User: The target is an Hpt domain-containing protein from Bdellovibrionota.

Target sequence: MKKMTIRIPSEMADIAPAYLEKRKRDLEGLKDALNRKDFEFISKLAHKTKGTAGGYGFTEMGNLAKALELAAKSGNYAETDEAFGHFHCHVESVEIEAQRFMSGTPRKV

Starting antibody Fv, with heavy (H:) and light (L:) chains each numbered sequentially: VH: QVQLVQSGAEVKKPGASVKVSCKASGYNFLKSNTHWVRQAPGQRLEWMGDILTLDGDTGYNQKFKGRVTITRDTSASTAYMELSSLRSEDTAVYYCARFVWNIFRSWGQGTLVTVSS VL: DIVMTQSPLSLPVTPGEPASISCRSRQSLSDSSSNNYLAWYLQKPGQSPQLLIYKASNRESGVPDRFSGSGSGTDFTLKISRVEAEDVGVYYCFQSAHGPITFGGGTKLEIK

Predicted starting complex, target first:
Amino acid sequence: MKKMTIRIPSEMADIAPAYLEKRKRDLEGLKDALNRKDFEFISKLAHKTKGTAGGYGFTEMGNLAKALELAAKSGNYAETDEAFGHFHCHVESVEIEAQRFMSGTPRKV
Amino acid sequence: QVQLVQSGAEVKKPGASVKVSCKASGYNFLKSNTHWVRQAPGQRLEWMGDILTLDGDTGYNQKFKGRVTITRDTSASTAYMELSSLRSEDTAVYYCARFVWNIFRSWGQGTLVTVSS
Amino acid sequence: DIVMTQSPLSLPVTPGEPASISCRSRQSLSDSSSNNYLAWYLQKPGQSPQLLIYKASNRESGVPDRFSGSGSGTDFTLKISRVEAEDVGVYYCFQSAHGPITFGGGTKLEIK
């Protein structure tokens, strides 16, 4: 799997890894919900991710969550399946370089 | 200085619930991850679950699924762990801990919960 | 759950002598960048655990340099070059590579 490295603001660096791990754990529950056509579950979880991901520095994840929420709200299985595929692929490929932010940048010389 | 101060020891009967508090200071509690870990007498440490303060998102060890609820009050800089349907094997010291970069960097002092009839 | 096995379970040591504690996991704790998500904690009598070593070999700030960690993958070691009286307690290895988070069974270090 090709990794996608994301730079996290230093103020979020302490908790961004935990946020990402929780979103990776969500993927199985979302897949199960999609198989059962539980669009309300999908839209609620996607709505929460849309509202929170950007604050942790995961802007693209937030955009994909918005698309997933909209597809789920339409009740269209094919649209929701496609949006979930994009979300799933992105979440699995993300890697964090937050340790670089915490160590700081050499100032001079 | 980073501090996590927990509520005091409790004695409970089987079937009751207990709610342990963990007051944080010396760091940005809003942008923090608080975990709960317990230790029965003479036993290893056992992870129970966690909460992200910013959005209230929780994760639980499946062993405790259905009996543990982790919450927080951002205005009080306090996390809570509630364990229901207590049994004698729930007698343990319960710790809160600050999780940063995949490790527990700071721990509360522990709260002894004794469950006996 | 990832089982973490420590040895020995009890470690009596004469002050000034070295000590070595082993931790083995059933699955690799390494990521693709060779980070090992293995830490060592000391729980002194009557106290909360305190971090000694993170990512297998990095000493936490304020931890004496007589403590060192090594290993990778599934096999890890904590060494104390010269044991002091203040080192008594139970040592736990800890993994955060796989959910749920798990600890080793502990190694009780005692002065004999």
């Amino acid at each position: 799997m090709k990794k996608m490295t994301i730079r996290i603001p230093s103020e979020m660096a302490d908790i961004a890894p935990a946020y990402l791990e929780k979103r990776k754990r969500d993927l199985e529950g979302l897949k199960d919900a999609l198989n059962r056509k539980d669009f309300e579950f999908i839209s609620k979880l996607a709505h929460k991710t849309k509202g929170t991901a950007g604050g942790y520095g995961f802007t693209e994840m937030g955009n994909l969550a918005k698309a997933l929420e909209l597809a789920a709200k339409s009740g269209n299985y094919a649209e929701t399946d496609e949006a979930f595929g994009h979300f799933h692929c992105h979440v699995e490929s993300v890697e964090i370089e937050a340790q670089r932010f915490m160590s700081g940048t050499p100032r001079k010389v | 200085q980073v501090q996590l101060v927990q509520s005091g020891a409790e004695v409970k009967k089987p079937g009751a619930s207990v709610k342990v508090s963990c007051k944080a200071s010396g760091y940005n509690f809003l942008k923090s991850n608080t975990h709960w870990v317990r230790q029965a007498p003479g036993q290893r440490l056992e992870w129970m679950g966690d909460i992200l303060t910013l959005d209230g998102d929780t994760g639980y060890n499946q062993k405790f699924k259905g009996r543990v609820t982790i919450t927080r009050d951002t205005s009080a800089s306090t996390a809570y762990m509630e364990l229901s349907s207590l049994r004698s094997e729930d007698t343990a010291v319960y710790y809160c801990a600050r999780f940063v970069w995949n490790i527990f960097r700071s721990w509360g002092q522990g709260t002894l919960v004794t469950v006996s009839s | 759950d990832i089982v973490m096995t420590q040895s020995p379970l009890s470690l009596p040591v004469t002050p000034g002598e070295p000590a070595s504690i082993s931790c083995r996991s059933r699955q690799s704790l390494s990521d693709s960048s060779s980070n090992n998500y293995l830490a060592w904690y000391l729980q002194k009598p009557g106290q909360s655990p305190q971090l000694l070593i993170y990512k297998a070999s990095n000493r936490e700030s304020g931890v004496p340099d007589r403590f060192s960690g090594s290993g990778s993958g599934t096999d890890f070691t904590l060494k104390i070059s010269r044991v002091e009286a203040e080192d008594v307690g139970v040592y736990y290895c800890f993994q955060s590579a796989h959910g749920p988070i798990t600890f080793g069974g502990g190694t009780k270090l005692e002065i004999k």

Expert: Every structure and binding effect described here comes from a prediction model, not a laboratory test.

User: Does mutating H:lysine 31 to tyrosine and H:aspartate 50 to proline compromise binding?

Expert: Yes, predicted binding falls sharply. H:Lys31 in CDR-H1 forms a salt bridge with target Glu11 and rests against Met12, while H:Asp50 in CDR-H2 pairs with target Lys22. Both charges disappear, and the model cannot place the variant reliably. Either mutation could be responsible.

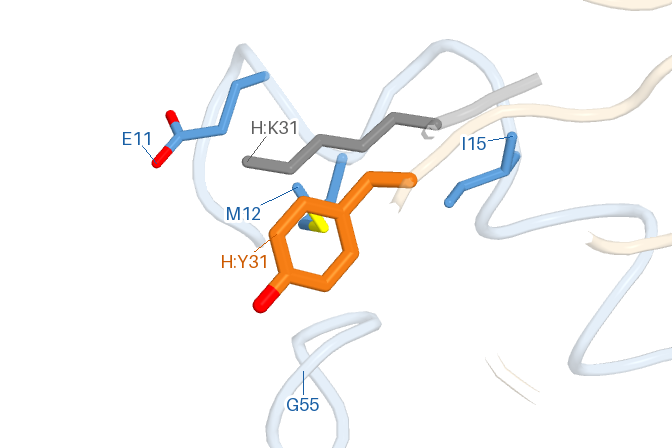
H:lysine 31 to tyrosine near target Glu11 and Met12, with the old side chain gray, the new one orange and target residues blue. Only one of the repeated predictions is pictured each time, with dashes for its possible hydrogen bonds; the discussion ignores those that don't recur across predictions.

User: Is binding preserved, improved or reduced by H:aspartate 50 to histidine alone?

Expert: Greatly reduced in the prediction, with no dependable pose. Histidine is bulkier and mostly neutral, so it probably cannot replace the salt bridge to target Lys22.

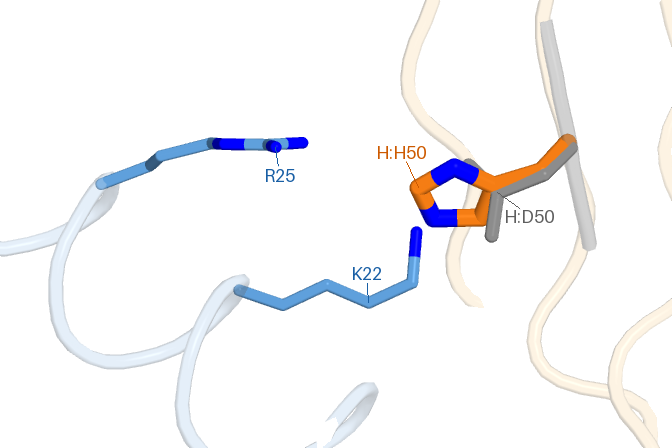
H:aspartate 50 to histidine, overlaid on the earlier pose near target Lys22 and Arg25.

User: Is H:leucine 52 to arginine with H:aspartate 57 to asparagine an improvement?

Expert: No, it is a large predicted step backward, and the docking becomes uncertain. In CDR-H2, H:Leu52 nestles against target Ile15, Tyr19 and Lys22, while H:Asp57 touches Lys22 and forms salt bridges with Arg23 and Lys48. Adding positive charge and removing negative charge plausibly suits this basic patch poorly, though the effects cannot be separated.

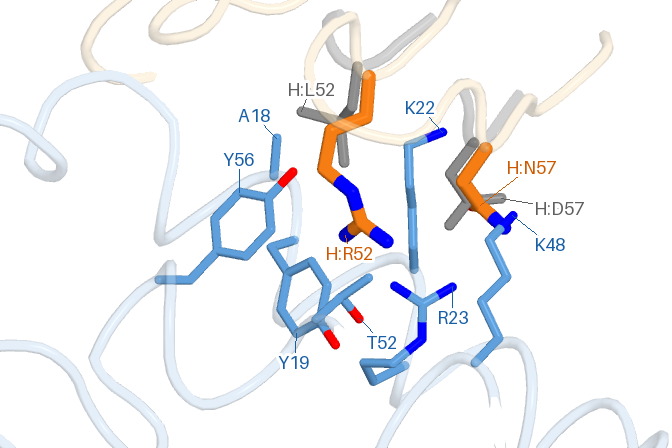
H:leucine 52 to arginine and H:aspartate 57 to asparagine, overlaid on the earlier pose near target Tyr19, Lys22, Arg23 and Lys48.

User: Does H:leucine 52 to valine cost us anything?

Expert: Yes, much of the predicted binding is lost, along with a reliable pose. Valine is still hydrophobic but is shorter and branches closer to the backbone, so it may fail to fill the space among target Ile15, Tyr19 and Lys22.

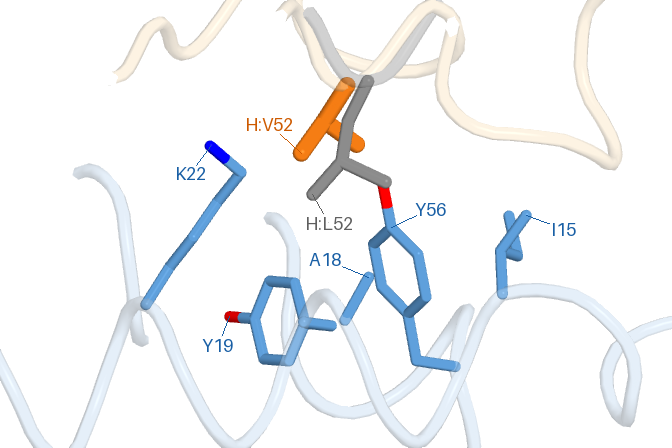
H:leucine 52 to valine, overlaid on the earlier pose near target Ile15, Tyr19 and Lys22.

User: Is H:leucine 54 to proline with H:glycine 59 to alanine a gain or a loss?

Expert: Seemingly a heavy loss, with the modelled placement unresolved. H:Leu54 leans on target Tyr56, and H:Gly59 only grazes Lys22. Proline restricts the backbone and alanine removes glycine's flexibility, so either might distort CDR-H2.

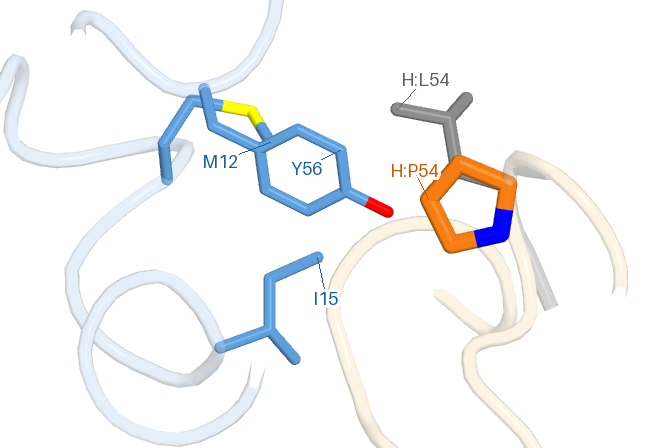
H:leucine 54 to proline, overlaid on the earlier pose near target Met12, Ile15 and Tyr56.

User: State whether H:aspartate 57 to tyrosine is favourable or unfavourable.

Expert: Strongly unfavourable in the model, which finds no convincing pose. A bulky neutral ring cannot form aspartate's salt bridges with target Arg23 and Lys48, which likely explains the drop.

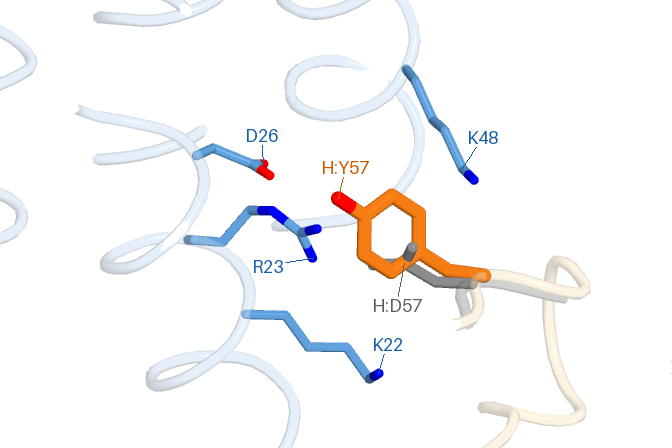
H:aspartate 57 to tyrosine, overlaid on the earlier pose near target Lys22, Arg23 and Lys48.

User: Does H:leucine 54 to threonine with L:serine 32 to tyrosine compromise binding?

Expert: Yes, severely, according to the prediction, and the new contacts are uncertain. Threonine offers target Tyr56 less hydrophobic surface than leucine, while tyrosine adds bulk where L:Ser32 in CDR-L1 just brushes target Lys3. Neither can be blamed alone.

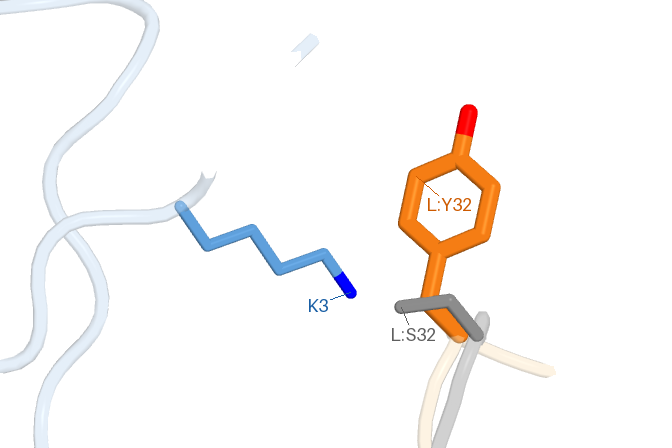
L:serine 32 to tyrosine, overlaid on the earlier pose near target Lys3.

User: Is binding preserved, improved or reduced by H:aspartate 57 to serine with L:lysine 55 to tyrosine?

Expert: Reduced, and the computed pose is unreliable. Serine gives up the charge facing target Arg23 and Lys48. L:Lys55 in CDR-L2 has no consistent target contact, so the lost acid is the likelier cause, though this design does not isolate it.

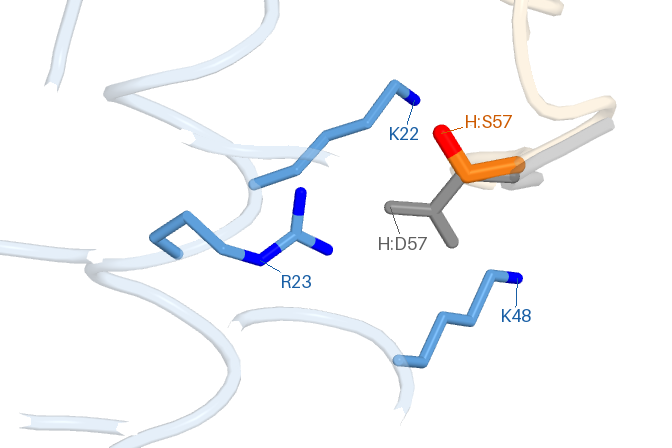
H:aspartate 57 to serine near target Lys22, Arg23 and Lys48.

User: Is L:serine 33 to aspartate an improvement over the current lead?

Expert: No, it is a predicted step backward, without a settled pose. L:Ser33 in CDR-L1 makes no lasting target contact in the starting design, so its contacts do not explain the result.

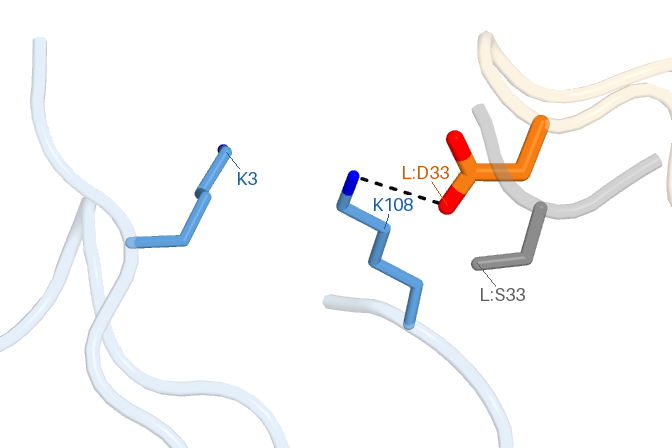
L:serine 33 to aspartate, shown with target Lys3 and Lys108.

User: Does H:leucine 52 to glutamine cost us anything?

Expert: Yes, the predicted loss is large, and the placement is unclear. Glutamine is close to leucine in size, but its polar amide is probably a poor partner for target Ile15 and Tyr19. Together with valine, this suggests that shape and hydrophobicity both matter.

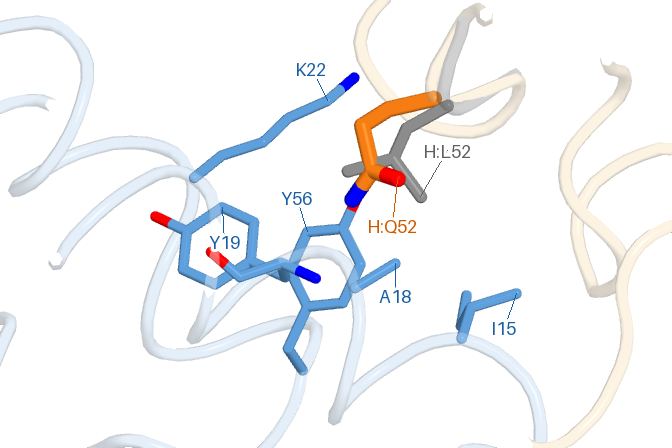
H:leucine 52 to glutamine near target Ile15, Tyr19 and Lys22.

User: Is H:asparagine 33 to glutamine with H:leucine 52 to glycine a gain or a loss?

Expert: Apparently a major loss, with no trustworthy modelled pose. H:Asn33 in CDR-H1 lightly touches target Ile15 and Ala18, and glutamine lengthens it. Glycine removes the leucine side chain entirely. That fits the other results at H:52, although both mutations may contribute. The starting design remains the current lead.

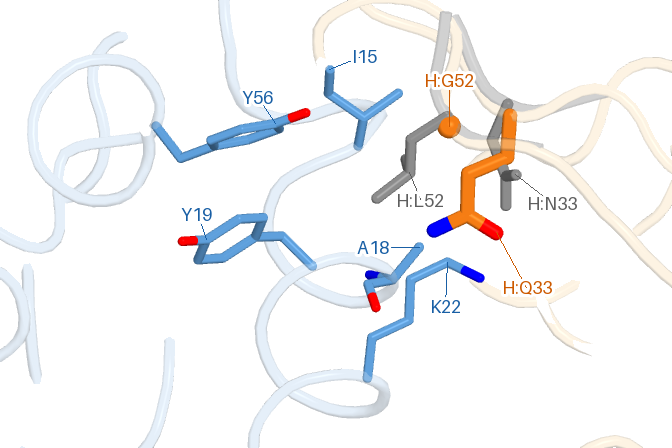
H:asparagine 33 to glutamine and H:leucine 52 to glycine, overlaid on the earlier pose near target Ile15, Ala18 and Tyr19.

User: State whether L:tyrosine 37 to arginine is favourable or unfavourable.

Expert: Favourable, as predicted binding improves. L:Tyr37 in CDR-L1 has no stable target contact, whereas arginine forms a salt bridge with target Glu21. Its long, positive side chain seems to recruit an acid on the helix the heavy chain already holds. This design becomes the current lead.

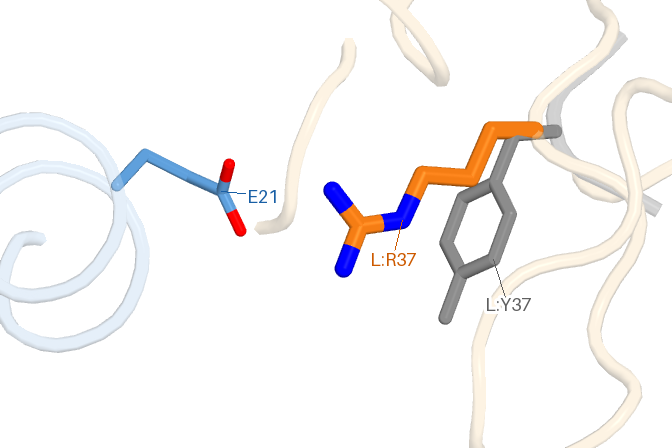
L:tyrosine 37 to arginine near target Glu21.

User: Does H:aspartate 57 to glutamate compromise binding relative to the current lead?

Expert: No, it is a predicted improvement. Glutamate keeps the contact with target Lys22 and the salt bridge to Arg23, though the bridge to Lys48 goes. The extra carbon may position the charge more comfortably, but the contacts alone do not explain the gain. The mutation joins L:Arg37 in the current lead.

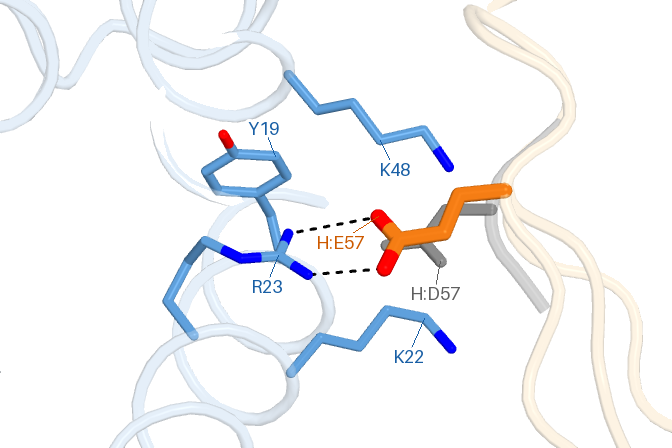
H:aspartate 57 to glutamate near target Lys22, Arg23 and Lys48.

User: Is binding preserved, improved or reduced by H:glutamate 57 to glutamine?

Expert: Reduced, in the prediction. Glutamine lies against target Tyr19 and Lys48, and the salt bridge to Arg23 becomes a hydrogen bond. Elsewhere, H:Lys31 gains contact with target Ile15, while H:Trp101 loses its hydrogen bond to the backbone of target Ala13. The two side chains are nearly the same shape, which points to charge as the important feature. Glutamate stays.

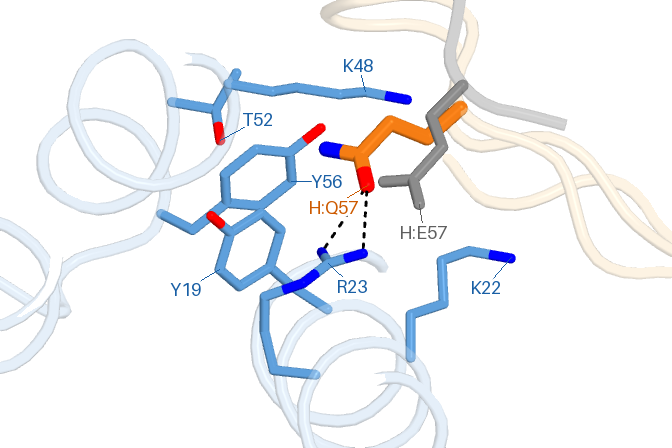
H:glutamate 57 to glutamine near target Tyr19, Arg23 and Lys48.

User: Is H:asparagine 102 to phenylalanine with L:isoleucine 101 to leucine an improvement?

Expert: Yes, a predicted improvement. H:Asn102 in CDR-H3 only skims target Pro17 and Glu21, while phenylalanine sits firmly against both. In CDR-L3, L:Leu101 grazes target Arg25, where isoleucine has no regular contact. H:Trp101 meanwhile loses its packing against target Ala13. An aromatic ring suits proline's nonpolar surface and may drive the gain, but neither mutation is tried alone. Both enter the current lead.

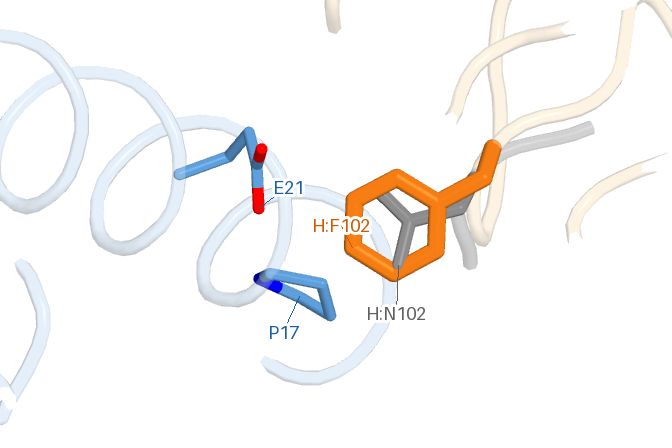
H:asparagine 102 to phenylalanine near target Pro17 and Glu21.

User: Does L:histidine 98 to tyrosine cost us anything?

Expert: No, predicted binding holds about level. Either ring makes only glancing contact with target Arg25, so this CDR-L3 position seems peripheral. The current lead keeps histidine.

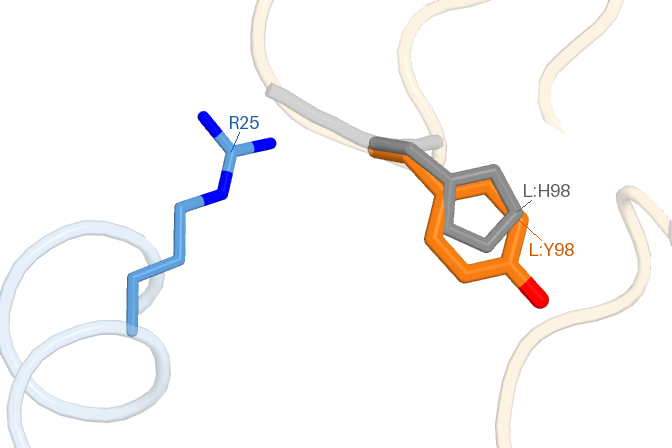
L:histidine 98 to tyrosine near target Arg25.

User: Is H:tryptophan 101 to methionine a gain or a loss?

Expert: Seemingly a loss in computed binding. H:Trp101 in CDR-H3 hydrogen-bonds to the backbone of target Ala13 and lies against Pro17, Ile96 and Ala98. Methionine merely brushes Ala13 and Asp14, probably because it lacks both the broad ring and its hydrogen-bond donor. Tryptophan stays.

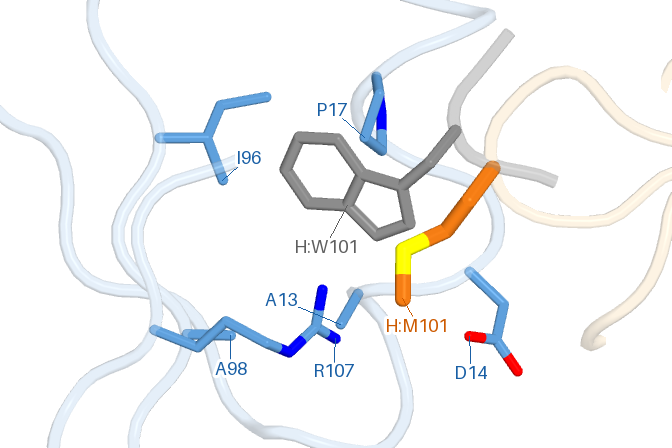
H:tryptophan 101 to methionine near target Ala13, Asp14, Pro17, Ile96 and Ala98.

User: Which design is best overall, and what does this target want from a binder?

Expert: The best combines L:tyrosine 37 to arginine, H:aspartate 57 to glutamate, H:asparagine 102 to phenylalanine and L:isoleucine 101 to leucine. It is predicted to bind far better than the start, with a confidently modelled interface.

Final sequence: VH: QVQLVQSGAEVKKPGASVKVSCKASGYNFLKSNTHWVRQAPGQRLEWMGDILTLDGETGYNQKFKGRVTITRDTSASTAYMELSSLRSEDTAVYYCARFVWFIFRSWGQGTLVTVSS VL: DIVMTQSPLSLPVTPGEPASISCRSRQSLSDSSSNNRLAWYLQKPGQSPQLLIYKASNRESGVPDRFSGSGSGTDFTLKISRVEAEDVGVYYCFQSAHGPLTFGGGTKLEIK

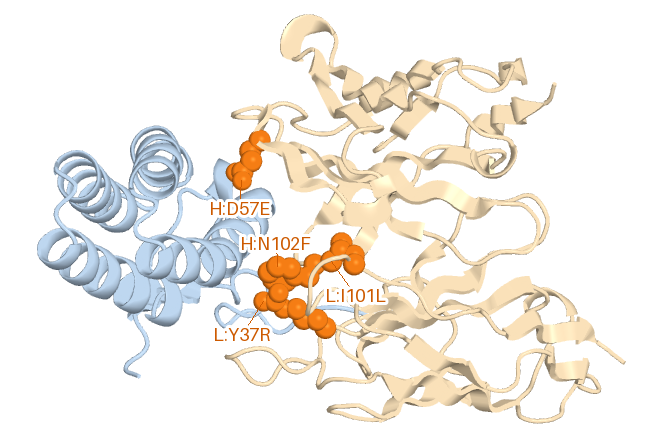
The final complex, with the target pale blue, the binder pale orange and side chains that differ from the start as orange spheres.

The predictions favour matching the charges along the target's helical face. They want acids at H:50 and H:57, facing target Lys22 and Arg23, with glutamate preferred at H:57. They also favour arginine at L:37 for target Glu21, even though it ends up near the like-charged Arg25. H:Lys31 and H:Arg98 pair with target Glu11 and Asp14, though neither is tested alone.

The favoured nonpolar contacts are leucine at H:52 against target Ile15 and Tyr19, and tryptophan at H:101 spanning Pro17, Ile96 and Ala98. With less direct support, the predictions also favour H:Phe102 over target Pro17 and H:Leu54 against Tyr56. In the final model, H:Asp55 and L:Ser33 add hydrogen bonds to target Tyr56 and Glu95, respectively.

The predictions argue against removing the negative charge at H:50 or H:57, putting a smaller or polar residue at H:52, trading the H:101 ring for a flexible chain, or placing aspartate at L:33.